The target is alpha-ketoglutarate decarboxylase from Streptomyces.

Target sequence, possibly a single domain: MKGYNVKGGRVVFDIGDSAAELVSATPAAGWQMQVWTQPTWIRVTFTQDGHEVSVFCTWNGHPPMVQFDER

Starting nanobody, numbered sequentially along the chain: EVQLVESGGGLVQPGGSLRLSCAASGFTFDDHLMSWVRQAPGKGLEWVATIFRRGILTYYVDSVKGRFTISRDNAKKSLYLQMNSLRAEDTAVYYCARPPGNFFSQNPNMKFSHRGQGTLVTVSS

Folding the sequences together gives this model.
């Protein structure tokens, strides 16, 4: 399992060789959370006051990769 | 055709317990997040709980945390809600529901693409 702390929350993935699952997603106090789960990717977005911090885990044709985005 | 059929509702006294079941068919149950929602008399729909595909990750509305447990059996294509320490304010029609696009938000106004006909839970002395 791999855990990631970002502004707005914490995410834990169960990362295998060819797929991943979301194990835990916890927003920090005052943050909202949205989750998308699809066959080959997961997105967790934490939002407060128009600021968005996203954690992506993708595995479409490759081993799972984790990427971050802040707006 | 997507079908969701709820059962297990009834009349219970405050502090009592009920276990709701939902039989799912017409879609790949194992690939979908599933939710319970409820509608009290004269009120709108309220999100109660959501469970992710593996049955490990769960989320609850604050008013039911510690009292309700959502679970699923992917082999039986079934969703469950164990309700303990029931209160009068839990009186509602309970629906098994499927969120669109496997989307989850911690907003009580969460939208759902499909739901069953519901099962009535009445908590009264």
């Amino acid at each position: 399992m791999k855990g990631y702390n970002v502004k707005g929350g914490r995410v834990v993935f169960d990362i295998g060789d060819s797929a991943a699952e979301l194990v835990s997603a916890t927003p920090a106090a005052g943050w909202q959370m949205q989750v998308w789960t699809q066959p080959t990717w997961i997105r967790v977005t934490f939002t407060q006051d128009g600021h968005e911090v996203s954690v992506f885990c993708t595995w479409n044709g490759h081993p799972p990769m984790v990427q971050f985005d802040e707006r | 055709e997507v079908q969701l059929v709820e059962s297990g509702g009834g009349l219970v006294q405050p502090g009592g317990s009920l276990r709701l079941s939902c039989a799912a068919s017409g879609f790949t149950f194992d690939d979908h997040l599933m939710s319970w929602v409820r509608q009290a008399p004269g009120k709108g729909l309220e999100w109660v709980a959501t469970i992710f595909r593996r049955g490990i990750l769960t989320y609850y509305v604050d008013s039911v945390k510690g009292r309700f447990t959502i679970s699923r059996d992917n082999a039986k294509k079934s969703l469950y809600l164990q309700m303990n320490s029931l209160r009068a304010e839990d009186t509602a029609v309970y629906y098994c529901a499927r969120p669109p696009g496997n989307f989850f938000s911690q907003n009580p106004n969460m939208k759902f693409s499909h739901r069953g006909q519901g099962t009535l839970v009445t908590v009264s002395s």

Every structure and binding outcome described here is a computational prediction, not a measurement.

## Variant 1: position 106

The mutation is Q to A at position 106, in the binder's CDR3 loop. The glutamine rests against target P27 and M33, and its backbone hydrogen-bonds to that of M33. Here is what the mutation does to this binder: it lowers predicted affinity.

No reliable binding arrangement emerges, so the new contacts are unknown. Alanine can make the same backbone bond, which suggests that the cost lies in the shortened side chain. The starting design stays.

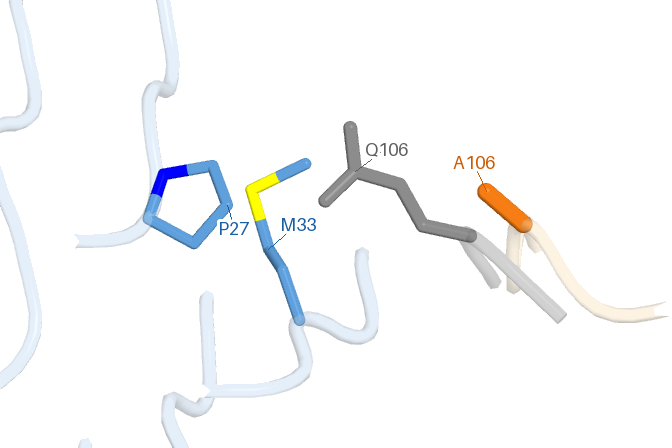
Q to A at position 106 beside target P27 and M33, with the old side chain gray, the new one orange and target residues blue. In every panel, a dashed line is a polar contact in that particular model; the description keeps to bonds found in a majority of the models.

## Variant 2: positions 54, 59, 101 and 106

This variant combines R to K at position 54 and Y to T at 59, in CDR2, with G to S at 101 and Q to P at 106, in CDR3. On the target, the arginine touches E21, the tyrosine A25 and M33, the glycine Q38, and the glutamine P27 and M33. Carrying these mutations, the binder is expected to attach less firmly.

Its placement is uncertain, and the set is dropped. Proline lacks the amide hydrogen used in backbone pairing and might disturb the bond to target M33, but any of the four mutations could contribute.

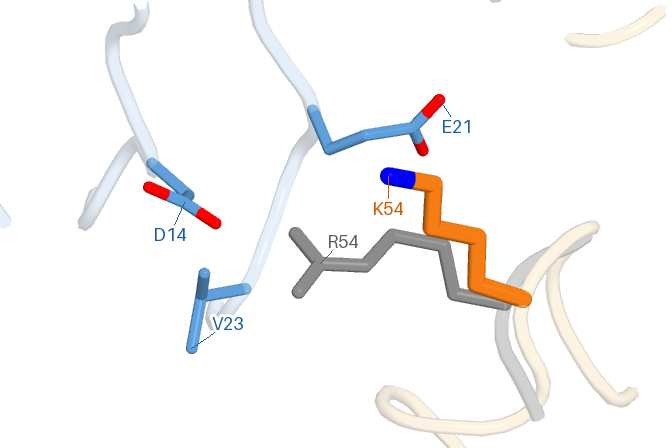
R to K at position 54, overlaid on the earlier design's pose, with target D14, E21 and V23.

## Variant 3: positions 30, 103, 106 and 108

The mutations are D to G at position 30, in CDR1, and F to Y at 103, Q to A at 106 and P to G at 108, in CDR3. Binder F103 lies against target Q34 and W36, and binder Q106 against P27 and M33; the other two make no lasting contact. Once these mutations are made, the predicted interaction is strengthened, and all four carry forward.

Binder Y103 keeps the ring's contacts and adds a hydrogen bond to target Q34. Binder A106 holds on to target M33 but not P27, binder N102 settles against target T37, and neither new glycine engages the target. The added bond is a plausible benefit, though no mutation is isolated. Notice that A106, unfavorable alone, can belong to a favorable combination.

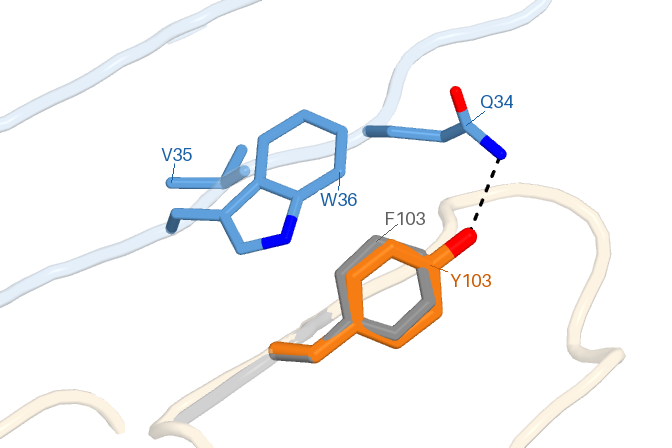
F to Y at position 103, with target Q34, V35 and W36.

## Variant 4: positions 54, 102, 104 and 107

Here R to W at position 54 joins N to I at 102, F to Y at 104 and N to V at 107. Binder R54 forms a salt bridge with target D14 and touches E21. Binder N102 and F104 pair with the backbone of target T37 and V35, respectively, while binder N107 only grazes target Q32. With these mutations in place, the modelled binder appears to fall far short of the best design so far.

It finds no dependable position on the target. Losing both a positive charge and the asparagine's polar side chain could be responsible, but the effects cannot be separated.

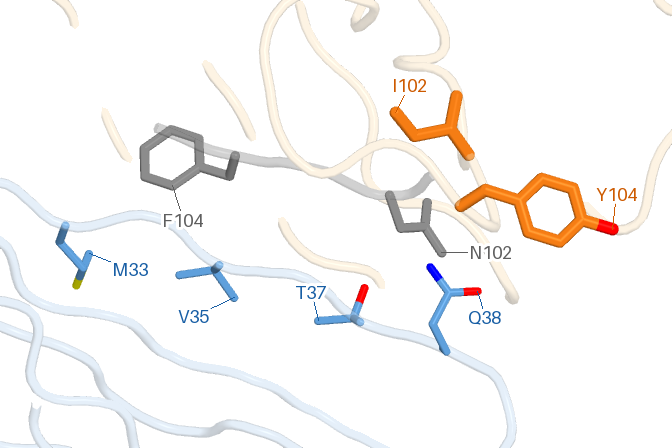
N to I at position 102 and F to Y at 104, overlaid on the earlier pose, with target M33, V35, T37 and Q38.

## Variant 5: position 104

F to L at position 104 replaces a CDR3 residue that leans on target V35 and bonds to its backbone. Taken alone, this variant may well bind far less tightly than the best design so far, according to the prediction.

The bound geometry is unresolved. Leucine is also hydrophobic, so the site probably depends on the size or flat shape of the phenylalanine ring.

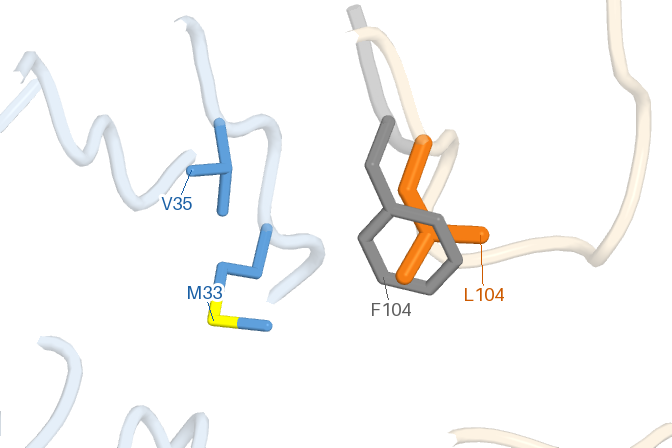
F to L at position 104, overlaid on the earlier pose, with target M33 and V35.

## Variant 6: position 102

The mutation is N to H at position 102. This CDR3 asparagine hydrogen-bonds to the backbone of target T37 through both its own backbone and its side chain. If this mutation is made, the binder is predicted to bind far worse.

No trustworthy complex results. Histidine can form hydrogen bonds, but its bulkier ring may not put the bonding atoms where the small amide does.

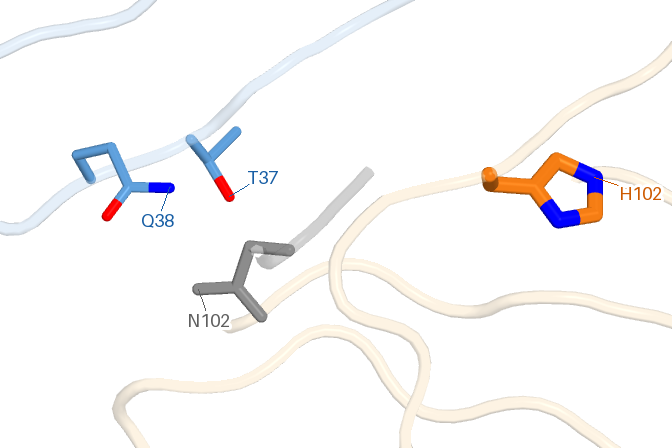
N to H at position 102, overlaid on the earlier pose, with target T37 and Q38.

## Variant 7: positions 54, 57, 103 and 104

This variant makes R to Y at position 54, L to G at 57, Y to T at 103 and F to Y at 104. On the target, the arginine meets D14 and E21, the leucine L22 and S24, the tyrosine Q34 and W36, and the phenylalanine V35. What these mutations do to the binder is sharply lower its computed affinity.

The new contacts cannot be read with confidence. Removing a charge, a hydrophobic side chain and an aromatic ring may weaken CDR2 and CDR3 together.

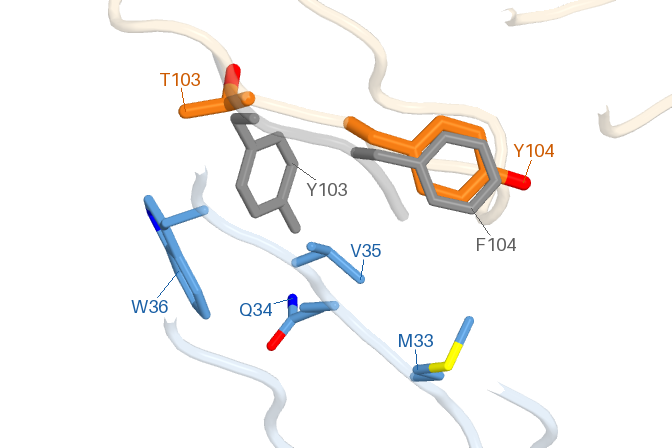
F to Y at position 104 and Y to T at 103, overlaid on the earlier pose, with target M33, Q34, V35 and W36.

## Variant 8: position 102

N to D at position 102 turns the amide that bonds to the backbone of target T37 into a carboxylate of similar size. Carrying this mutation, the binder is expected to attach much less firmly.

It has no well-defined placement. Asparagine's side chain can donate a hydrogen bond, whereas charged aspartate only accepts, so a lost donor or a poorly accommodated charge is a likely cause.

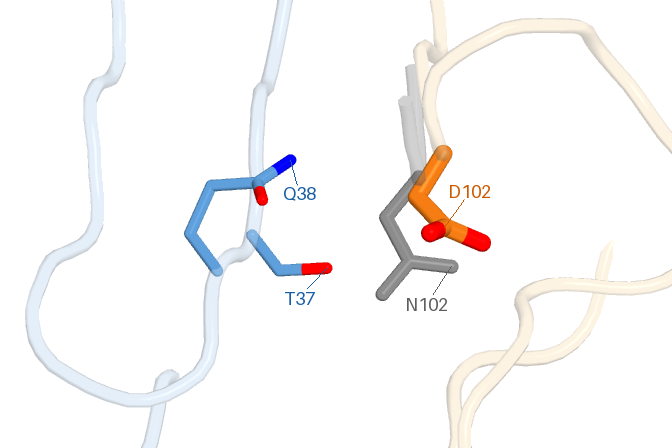
N to D at position 102, with target T37 and Q38.

## Variant 9: position 102

N to Q at position 102 keeps the amide that reaches target T37 and sets it one carbon farther out. Once this mutation is made, the predicted interaction is severely undermined.

Again the complex is too uncertain to inspect. Matching chemistry seems insufficient: a backbone partner has little freedom to move, so side-chain length probably matters too.

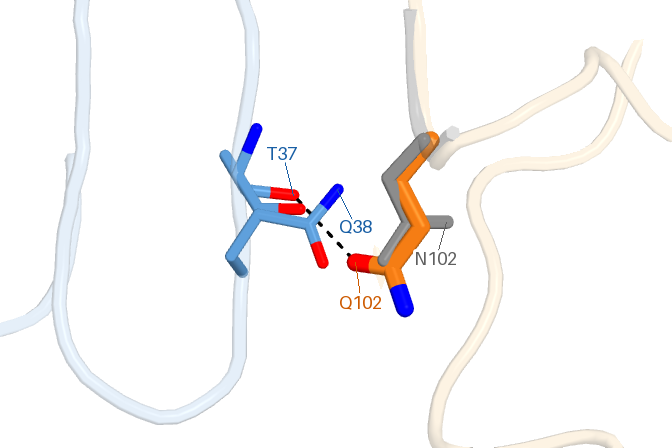
N to Q at position 102, with target T37 and Q38.

## Variant 10: position 59

Y to N at position 59 changes a CDR2 residue that hydrogen-bonds to the backbone of target A25 and rests on M33. With asparagine in place, the binder appears in the prediction to badly underperform the best design so far.

No convincing binding mode is found. Asparagine is probably too short to stand in for the tyrosine hydroxyl, and it offers the methionine no ring.

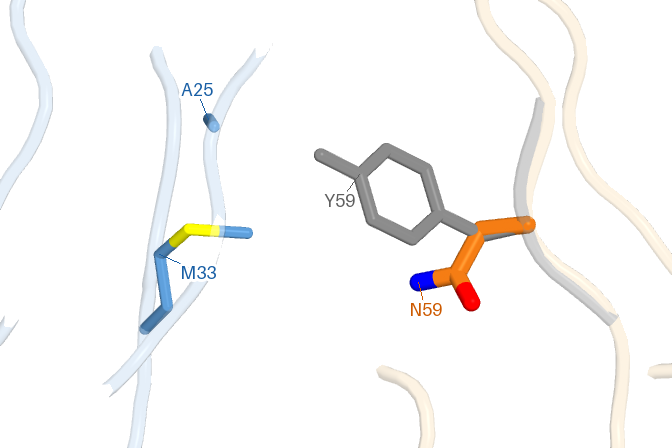
Y to N at position 59, overlaid on the earlier pose, with target A25 and M33.

## Variant 11: position 103

The mutation is Y to H at position 103, where the tyrosine hydrogen-bonds to target Q34 and lies against Q34 and W36. On its own, this mutation is predicted to give tighter binding than the best design so far, and it carries forward.

Histidine keeps the same interactions, so the contacts alone do not explain the gain. Its smaller polar ring may reach target Q34 with better geometry.

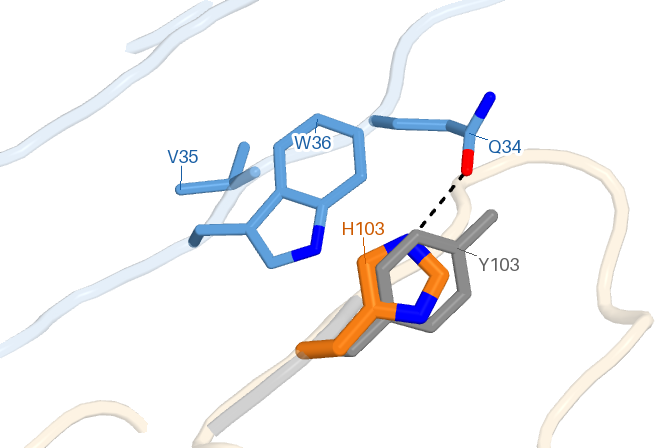
Y to H at position 103, with target Q34, V35 and W36.

## Variant 12: position 102

N to L at position 102 exchanges the amide bonded to target T37 for a similarly branched hydrocarbon. If this mutation is made, the binder is expected to bind much worse.

The prediction settles on no clear arrangement. Leucine's side chain cannot hydrogen-bond. Read alongside histidine, aspartate and glutamine, the result suggests that this site needs both the chemistry and the length of asparagine.

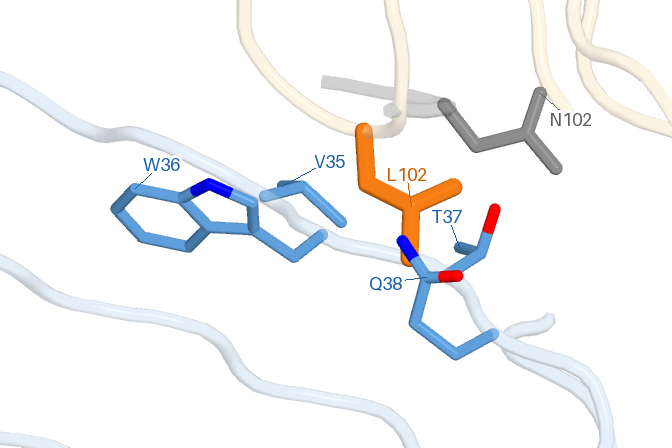
N to L at position 102, overlaid on the earlier pose, with target V35, W36, T37 and Q38.

## Variant 13: position 100

P to E at position 100 alters a CDR3 residue with no persistent target contact. Here is its effect on the binder: predicted affinity rises greatly, and the mutation carries forward.

The glutamate makes no lasting contact either, so the interface offers no direct explanation. Proline restricts the backbone, and replacing it may help binder residues 101 to 104 line up with the target. An effect of the added charge is also possible.

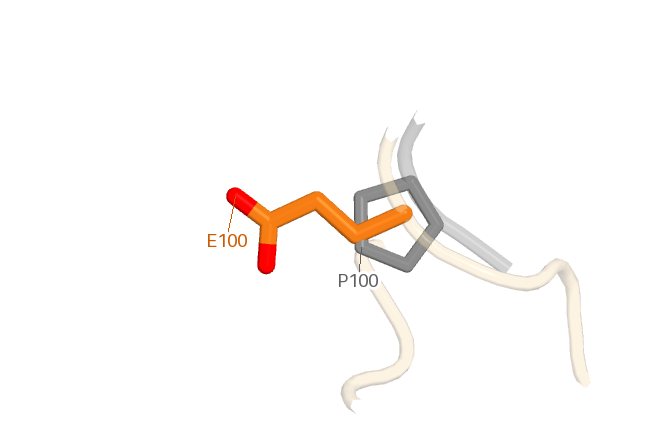
P to E at position 100, with no target residue near enough to be drawn.

## Variant 14: position 103

H to L at position 103 puts an aliphatic side chain in place of the ring that bonds to target Q34 and touches W36. Carrying leucine, the binder is predicted to hold the target far less firmly.

Leucine still touches both target residues, but its side chain makes no hydrogen bond. Binder S105 now bonds to target Q34, apparently without making up for the missing polar ring.

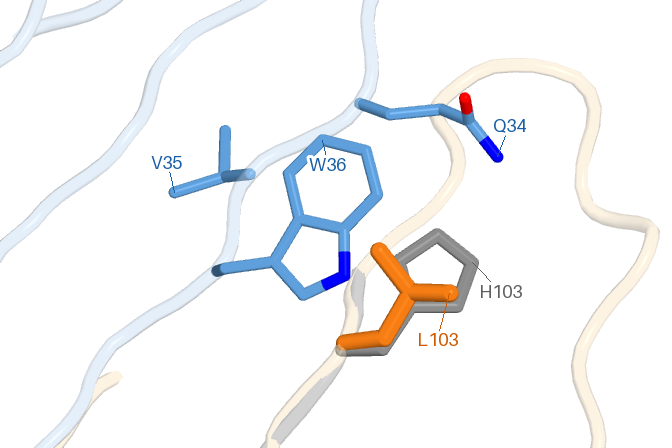
H to L at position 103, with target Q34, V35 and W36.

## Variant 15: position 103

H to F at position 103 swaps the histidine beside target Q34 and W36 for the starting residue. Once phenylalanine is back, the modelled interaction is greatly weakened.

The ring still meets both residues, and binder R53 gains contact with target T37, but the hydrogen bond to Q34 is gone. Aromatic character alone therefore seems insufficient. This supports a role for the bond that tyrosine and histidine make and leucine and phenylalanine lack.

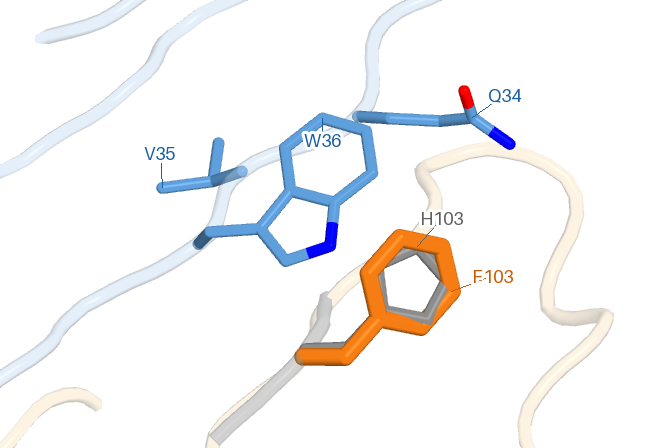
H to F at position 103, with target Q34, V35 and W36.

## Variant 16: positions 53, 54, 102 and 103

The mutations are R to S at position 53, R to Y at 54, N to L at 102 and H to V at 103. The arginines form salt bridges with target E21 and D14, respectively, while the asparagine bonds to target T37 and the histidine to Q34. With all four in place, the modelled binder appears to trail the best design so far by a wide margin.

Its position on the target is unclear. Leucine at 102 is already very unfavorable alone in variant 12, and losing the other polar side chains may add to the cost.

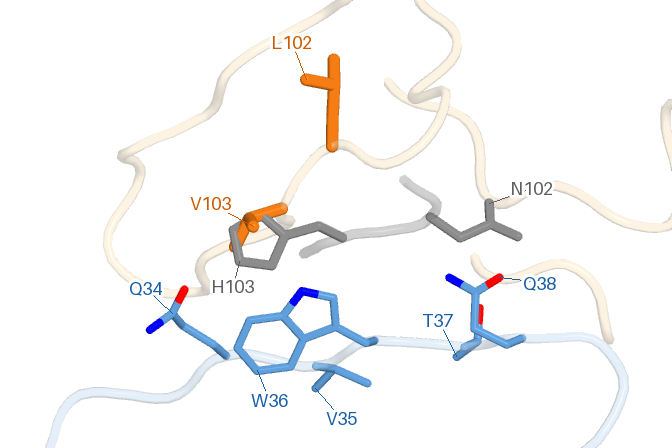
N to L at position 102 and H to V at 103, overlaid on the earlier pose, with target Q34 through Q38.

## Variant 17: position 53

R to Y at position 53 replaces the CDR2 arginine that forms a salt bridge with target E21. Taken alone, this variant is predicted to bind much less tightly than the best design so far.

The tyrosine instead touches and hydrogen-bonds to target T37, while binder F52 loses its contact there. Binder R54 picks up a salt bridge to target E21. These new interactions apparently do not repay the loss of the original arrangement.

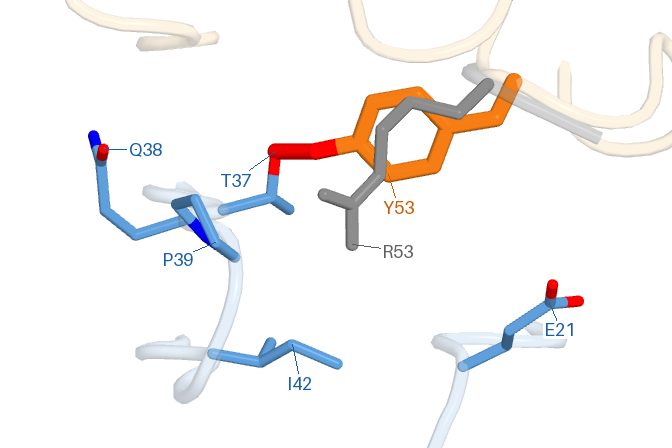
R to Y at position 53, with target E21, T37, Q38, P39 and I42.

## What this target wants from a binder

The best design overall is variant 13, predicted to bind far better than the start. It carries D to G at position 30, P to E at 100, F to H at 103, Q to A at 106 and P to G at 108.

Final sequence: EVQLVESGGGLVQPGGSLRLSCAASGFTFGDHLMSWVRQAPGKGLEWVATIFRRGILTYYVDSVKGRFTISRDNAKKSLYLQMNSLRAEDTAVYYCARPEGNHFSANGNMKFSHRGQGTLVTVSS

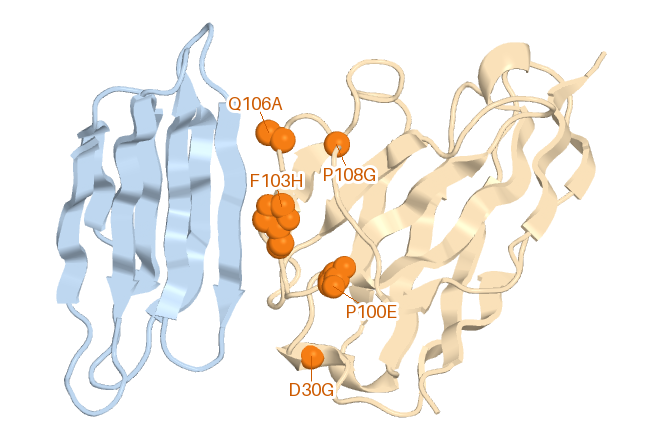
The final complex, with the target pale blue, the binder pale orange and side chains that differ from the start as orange spheres.

The predictions favor a CDR3 that runs along a target strand, with binder N102, F104 and A106 pairing backbone to backbone with target T37, V35 and M33, and the backbone of binder G101 bonding to target Q38. Among the residues tried, they prefer the short amide of asparagine at 102, a hydrogen-bonding ring at 103, especially histidine, and phenylalanine at 104. They also strongly favor glutamate over proline at 100, just outside the contact surface.

In CDR2, the favored design sets arginines 53 and 54 against the target's acidic E21 and D14, and tyrosine 59 against target A25 and M33. Binder F52 covers target V35 and T37, and binder L57 covers target L22 through S24, although neither hydrophobic residue is tested alone.

The predictions argue against replacing binder N102, even conservatively, placing a nonpolar residue at 103, trading the rings at 59 or 104 for smaller side chains, or exchanging the charge at 53 for tyrosine.